# Binder mutations at a helical surface of HrpB1

The site on HrpB1, a type III secretion protein from the Telluria group, poses a problem of mixed chemistry. Its helices present a patch of valine, leucine and alanine, bordered by both acidic and basic side chains. A binder has to cover the nonpolar patch while leaving the nearby charges either paired or in water.

Target sequence, possibly one domain of the protein: MNDYSKCDKPVVTGLIEVLMAGIKHGKLAEAEALLAALRVLRPRFRELDTFDVWLLIKRKRYLEATQVLRNLHGSSDEMQNLPICTALHAMCLYASGDEAWRISANEVLTRNDDEDAVALVNMLYGKGPATIGEAAAPVPAQPPAVDTMAHAYYLRA

Starting minibinder, 93 residues: MSEFEEFLEELKKKYPEKVKELEKELKKRGKKIEDYKDEFEVPYKVYFKVKNGKYEDTKDEVVKFLGKNEEAPKALIELKEVYIKELIERLLQ

Computed backbone of the complex, before any changes:
Amino acid sequence: MNDYSKCDKPVVTGLIEVLMAGIKHGKLAEAEALLAALRVLRPRFRELDTFDVWLLIKRKRYLEATQVLRNLHGSSDEMQNLPICTALHAMCLYASGDEAWRISANEVLTRNDDEDAVALVNMLYGKGPATIGEAAAPVPAQPPAVDTMAHAYYLRA
Amino acid sequence: MSEFEEFLEELKKKYPEKVKELEKELKKRGKKIEDYKDEFEVPYKVYFKVKNGKYEDTKDEVVKFLGKNEEAPKALIELKEVYIKELIERLLQ
């Protein structure tokens, strides 16, 4: 509708941090409301769709999260190779007891091109399934530091 | 005085022990909370104005947009508590 792309980028990236904190702490309905507003602010930012996956993971709806990831793959070539999506797929498979998670996880580690995706995969190798829901929410490794996010997950915000 | 100073006073009232601990730790580093204004940007620009129903008075178009979105102001009120607490704890590390 309106083009908010010229709006204050640090505030938008800060709202993404608020969203991530909300998901981490189980404020899922509130996070969904903020996500809806963020989509209006950044309608071309397809990485926001990964938060639908995070919300399903926090609700332990792993098969539905896998379906959303599959749909993202089919609807956007850019999402096909996004390392965070590969890591989220590994998390869903791990939680479902599907040993194929190691294939996706090792792909993330081998590419080593997204610190957040690598951190998620390393959690799978270091933690059991019971902690996935609590640790599954994206924890910003640092506030979307302008430098870090200039070429990473938040740059496109 | 300034919006950030008003926010900081509210923060001290709400989390007095954590803010005292943060100020003490930052002082050891030769720093003040004011040096981290940018890290608190979302709390003081968005939450303070939206919480008080004053988003129409702000110059920030994102804050004005969120205030017009029926669900987003309520969501920010609920989410700010966990974000502020987490941010303070990160700064203590």

All structures and binding outcomes described here are computed predictions, not measurements. Each mutant is compared with the parent sequence, the best design up to that point.

## Phe65→Trp

Phe65→Trp, in binder helix 4, is predicted to be harmful. The phenylalanine rests against the target's Tyr4, Ala37, Val40 and Leu41, whereas the mutant cannot be placed reliably on the target. Tryptophan is also aromatic, so its larger ring system may simply fit this patch poorly.

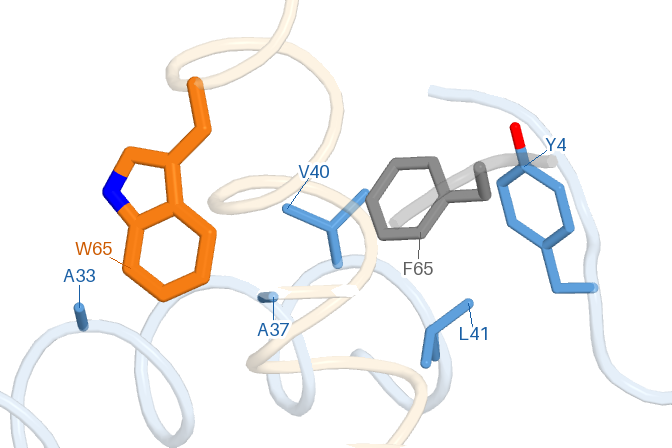
Phe65→Trp is overlaid on the parent pose near target Tyr4, Ala37, Val40 and Leu41, with the old side chain gray, the new one orange and target residues blue. Dashes in these pictures mark polar contacts in a single prediction; the text counts only contacts that most of the models share.

## Leu79→Trp

Predicted affinity falls with Leu79→Trp in binder helix 5. Leucine lies among the target's Val18, Lys27, Glu30 and Leu34, and with tryptophan no dependable binding arrangement emerges. A broad, rigid indole probably cannot reproduce the fit of a branched aliphatic chain.

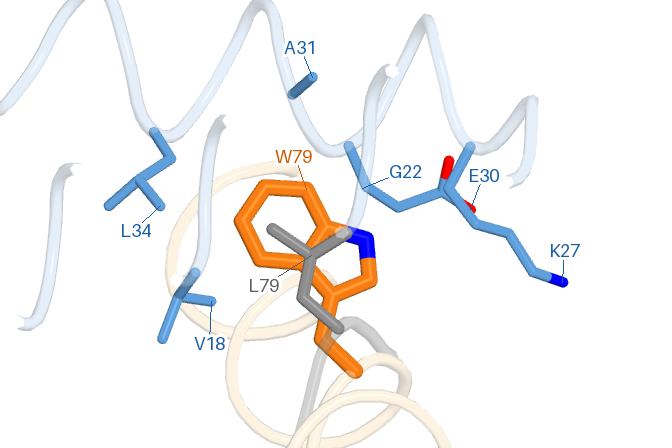
Leu79→Trp is overlaid on the parent pose beside target Val18, Lys27, Glu30 and Leu34.

## Val62→Trp + Phe65→Trp + Tyr83→Met

This triple mutant is expected to be a weaker binder. In the parent, binder Val62 meets target Cys7, Val11 and Leu41, next to the patch covered by binder Phe65. On helix 5, Tyr83 lies against target Glu17, Val18 and Ala21 and hydrogen-bonds to the glutamate. The mutant's position is uncertain. Crowding along helix 4 and loss of the hydroxyl could both contribute, although Phe65→Trp is already unfavorable alone.

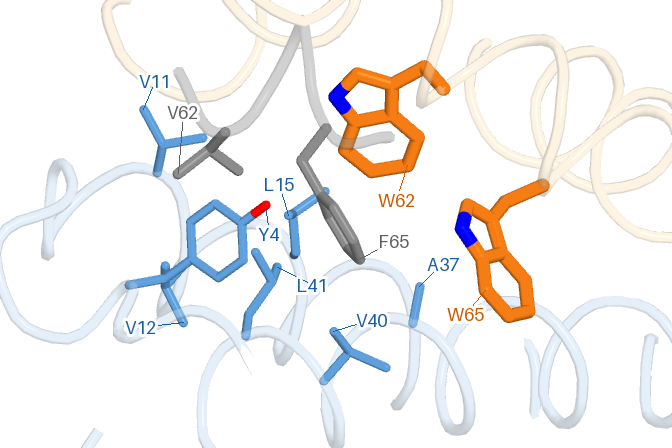
Val62→Trp and Phe65→Trp are overlaid on the parent pose near target Tyr4, Val11, Val40 and Leu41.

## Glu41→Asp + Lys45→Glu + Ala75→Ser

Together, these mutations lower predicted affinity. Glu41 and Lys45 of binder helix 3 both sit near target Asp8, the first as a like charge and the second in a salt bridge. Binder Ala75 touches target Glu30. No convincing complex is modelled for the mutant. Replacing the salt bridge with repulsion is a plausible cause, but that change is not tested separately.

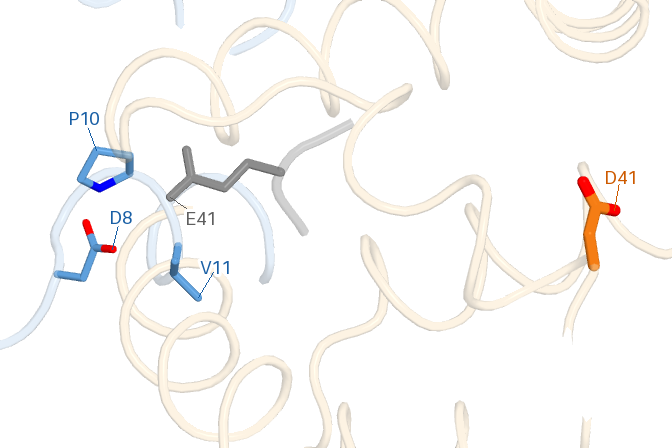
Glu41→Asp is overlaid on the parent pose beside target Asp8, Pro10 and Val11.

## Arg90→His

A weaker binder is expected from Arg90→His, near the end of helix 5. Arginine forms a salt bridge with target Glu17. Histidine is shorter and mostly neutral, so it probably cannot maintain that pairing, though the mutant is placed too uncertainly to tell.

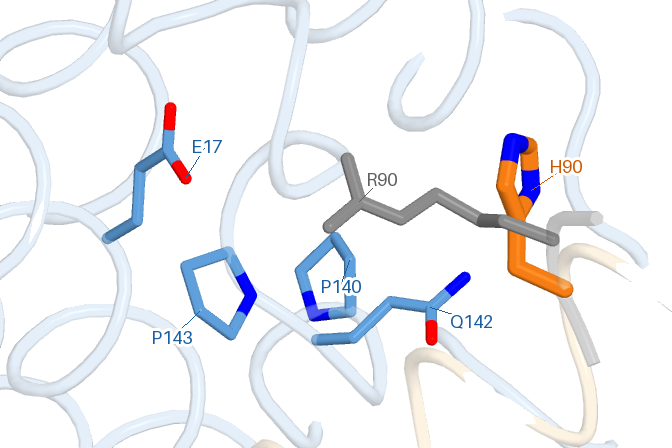
Arg90→His is shown with target Glu17, Pro140, Gln142 and Pro143.

## Val42→Glu + Glu56→Asp + Val62→Ile

This combination is predicted to be harmful. Binder Val42, in helix 3, sits over target Gly14, and binder Val62 meets target Cys7, Val11 and Leu41. Glu56 lies in a binder loop without a lasting target contact. The mutant's contacts are unresolved. Pressing a carboxylate against the target helix may be costly, but the bulkier isoleucine could also matter.

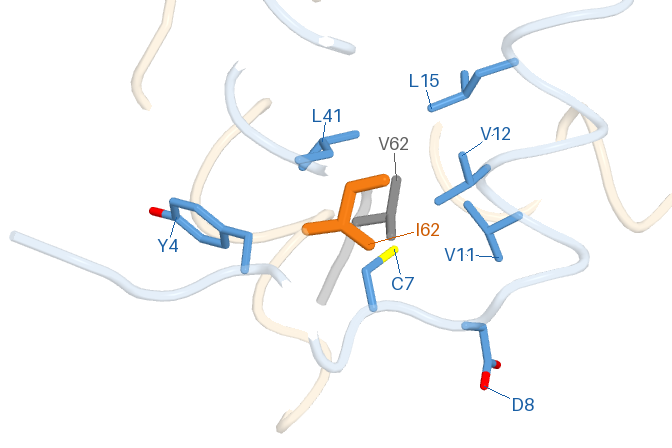
Val62→Ile is shown among target Cys7, Val11, Leu15 and Leu41.

## Leu79→Lys

With Leu79→Lys, predicted affinity drops. Lysine might in principle pair with target Glu30, but it would also approach target Lys27 and the nonpolar Val18 and Leu34, all of which leucine contacts. No reliable pose results. Taken with the tryptophan mutant, this suggests that the position favors a nonpolar side chain of moderate size.

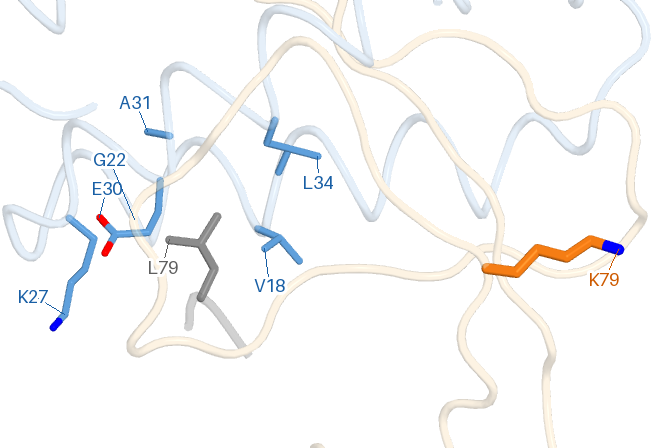
Leu79→Lys is overlaid on the parent pose near target Val18, Lys27, Glu30 and Leu34.

## Tyr83→Lys

Tyr83→Lys is expected to weaken binding. It removes both the hydroxyl that bonds to target Glu17 and the ring that covers target Val18 and Ala21, and the binder's placement becomes doubtful. A possible charge pair with the glutamate seems a poor substitute for the tyrosine.

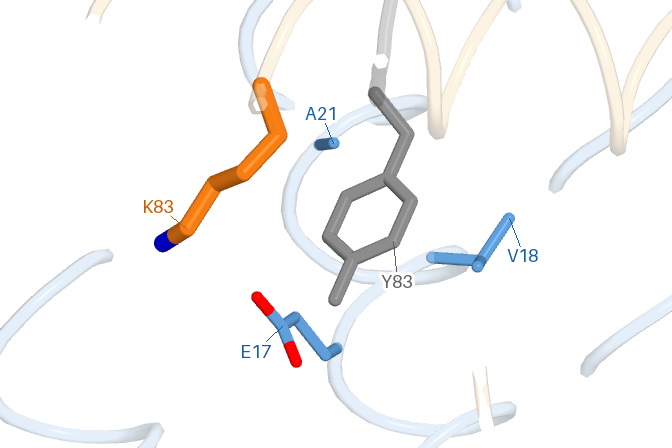
Tyr83→Lys is shown with target Glu17, Val18 and Ala21.

## Val46→Leu + Glu61→Met + Glu86→Thr

Predicted affinity falls for this mutant. Binder Val46 and Glu61 only graze target Val11 and Cys7, respectively, while Glu86 on binder helix 5 forms a salt bridge with target Lys24. Threonine cannot supply that charge. With no trustworthy mutant complex, however, this loss cannot be separated from the effects of the new leucine and methionine.

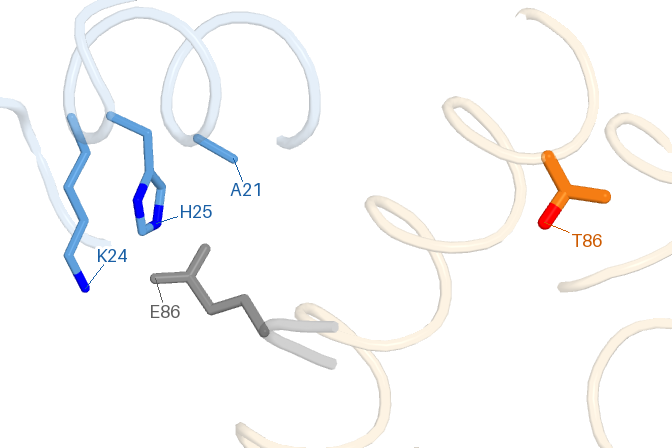
Glu86→Thr is overlaid on the parent pose beside target Ala21, Lys24 and His25.

## Val82→Phe

Val82→Phe, in binder helix 5, is predicted to be harmful. Valine fits against target Ala21 and His25, and the mutant finds no well-defined position. There may be too little room here for an aromatic ring.

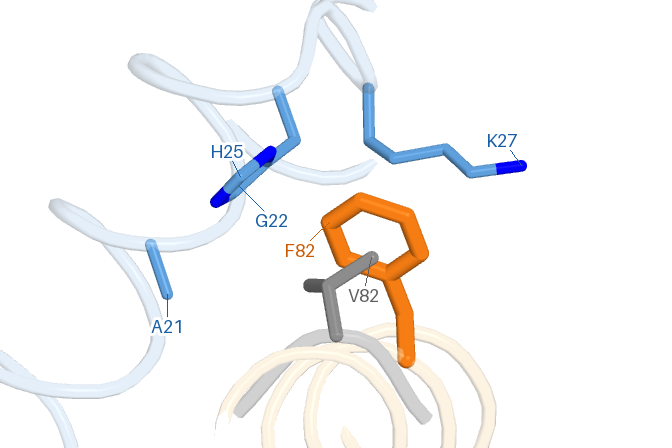
Val82→Phe is shown with target Ala21, Gly22, His25 and Lys27.

## Val42→Glu + Lys45→Val + Asp60→Leu

These mutations are expected to give a weaker binder. Replacing Asp60 in a binder loop removes a like charge near target Asp8, but replacing binder Lys45 removes the salt bridge to that same residue. Val42→Glu also introduces an acid where valine meets target Gly14. These costs may outweigh any relief from repulsion, though the modelled complex is too uncertain to show it.

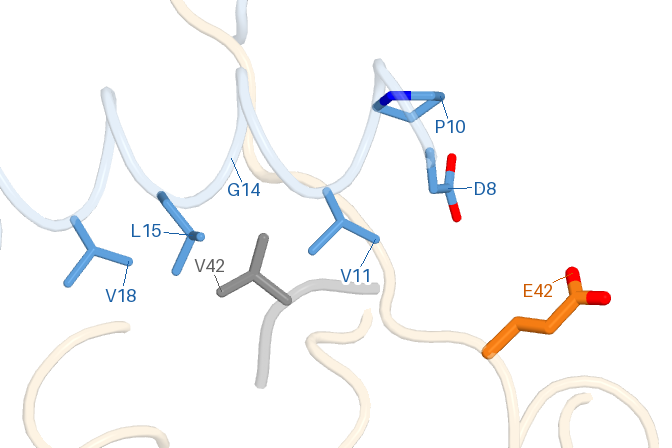
Val42→Glu is overlaid on the parent pose near target Asp8, Val11, Gly14 and Val18.

## Val46→Ala

Predicted affinity rises with Val46→Ala in binder helix 3. Both side chains only brush target Val11. Elsewhere, binder Glu41 no longer sits close to target Asp8. The smaller residue may let the helix settle more comfortably, but its own contacts do not explain the gain. This mutant replaces the starting design as the parent sequence.

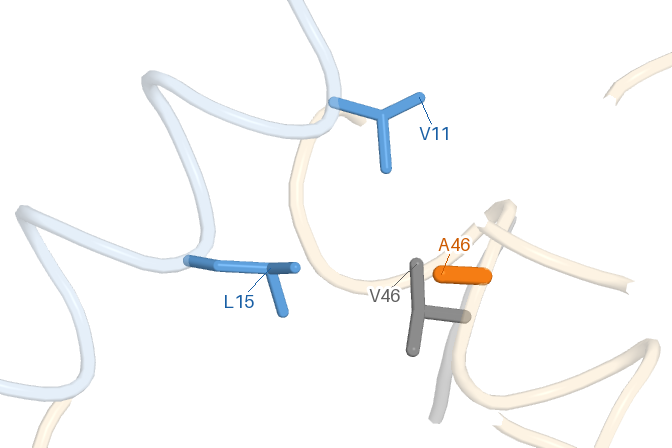
Val46→Ala is shown with target Val11 and Leu15.

## Val19→Ile + Val62→Thr + Lys80→Gly

Added to Val46→Ala, this set is predicted to be very helpful. Binder Thr62, similar in shape to valine, keeps the contacts with target Cys7, Val11 and Leu41. Position 19, in binder helix 2, has no persistent target contact before or after, and binder position 80 remains at the fringe of target Val18.

Meanwhile, binder Glu41 returns to the vicinity of target Asp8, and binder Leu79 loses contact with target Val18. These contacts do not account for so large a gain, and no single mutation can take the credit. All three are carried into the parent sequence.

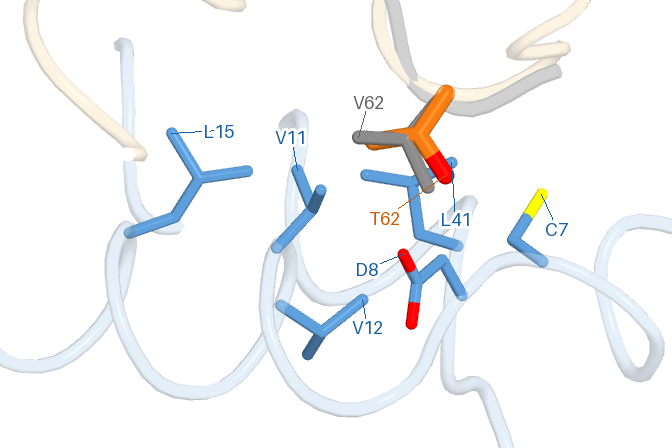
Val62→Thr is shown among target Cys7, Asp8, Val11 and Leu41.

## Phe65→Lys + Leu66→Tyr + Glu86→Lys

Predicted affinity falls steeply for this mutant. In the parent, binder Phe65 covers the patch around target Val40, binder Leu66 meets target Leu15, and binder Glu86 pairs with target Lys24 while hydrogen-bonding to target His25. The mutant has no credible docked arrangement. Charge on a nonpolar patch, added bulk and a reversed salt bridge are all plausible contributors.

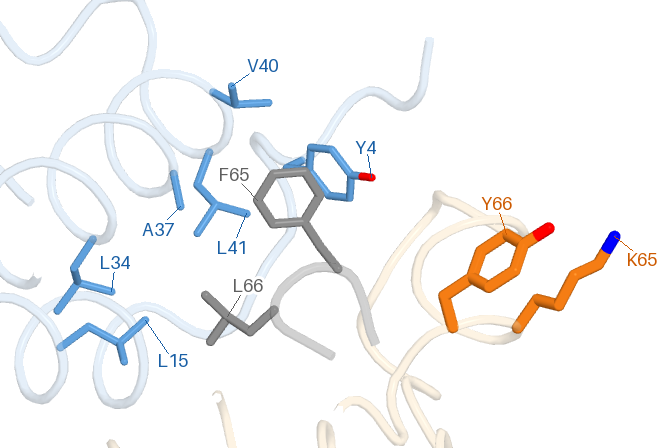
Leu66→Tyr and Phe65→Lys are overlaid on the parent pose near target Tyr4, Leu15, Ala37 and Val40.

## Asp60→Gln + Leu66→Asn + Tyr83→His

A much weaker binder is expected from this combination. Binder Gln60 avoids the repulsion with target Asp8 but finds no steady partner. Binder Asn66 gives up target Leu15 and only skims target Ala36. Binder His83 still covers target Val18 and Ala21 but loses both the packing and the hydrogen bond to target Glu17.

The binder also shifts, with its Thr62 leaving target Cys7 and Leu41 and its Leu79 regaining target Val18. The lost interactions probably outweigh the reduced repulsion, and the parent sequence is retained.

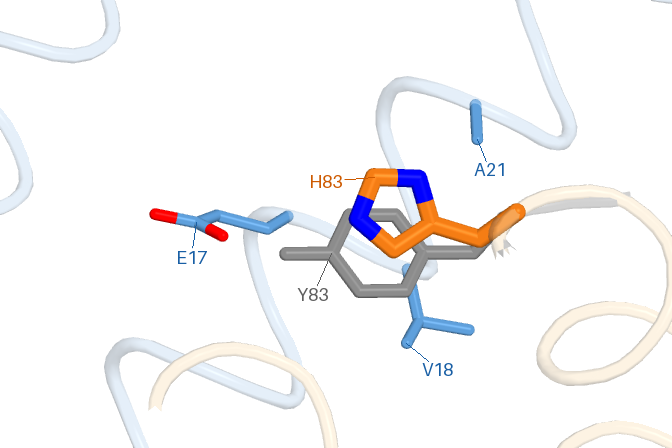
Tyr83→His is shown with target Glu17, Val18 and Ala21.

## Val19→Ile + Val46→Ala + Val62→Thr + Lys80→Gly

The best design overall carries these four mutations. It is expected to be a much stronger binder than the starting design, and its interface is modelled with confidence.

Final sequence: MSEFEEFLEELKKKYPEKIKELEKELKKRGKKIEDYKDEFEVPYKAYFKVKNGKYEDTKDETVKFLGKNEEAPKALIELGEVYIKELIERLLQ

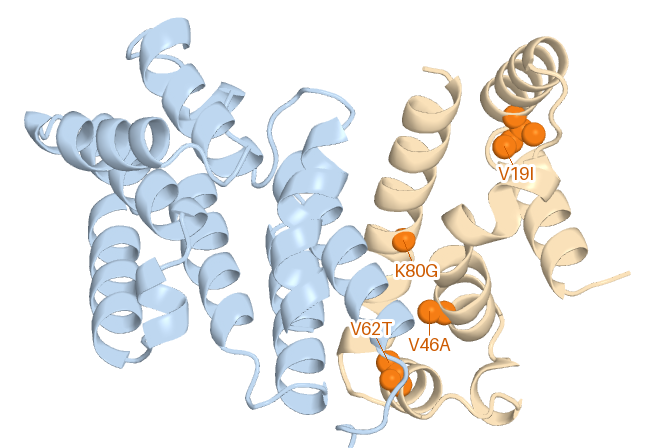
The final complex is shown with the target pale blue, the binder pale orange and the side chains that differ from the start as orange spheres.

The predictions favor an interface carried by binder helices 4 and 5, with closely fitted nonpolar side chains: Phe65 on the patch around target Val40, Leu66 on target Leu15, Leu79 against target Leu34 and Val82 against target Ala21. Compact residues appear to suit the region around target Val11, where the binder has Val42, Ala46 and Thr62. Only the alanine is shown to help by itself, so the threonine is best kept together with binder Ile19 and Gly80.

At the polar border, the predictions favor binder Tyr83, which combines packing with a hydrogen bond to target Glu17, and an acid at binder position 86, facing target Lys24 and His25. Binder Lys45 and Arg90 are reasonable to retain, although their initial salt bridges are not among the final contacts.

The changes to avoid are larger rings at binder positions 65, 79 and 82 and lysine at 79 or 83. Combined mutants also argue, less directly, against an acid at binder position 42 and against reversing the charges that face the target.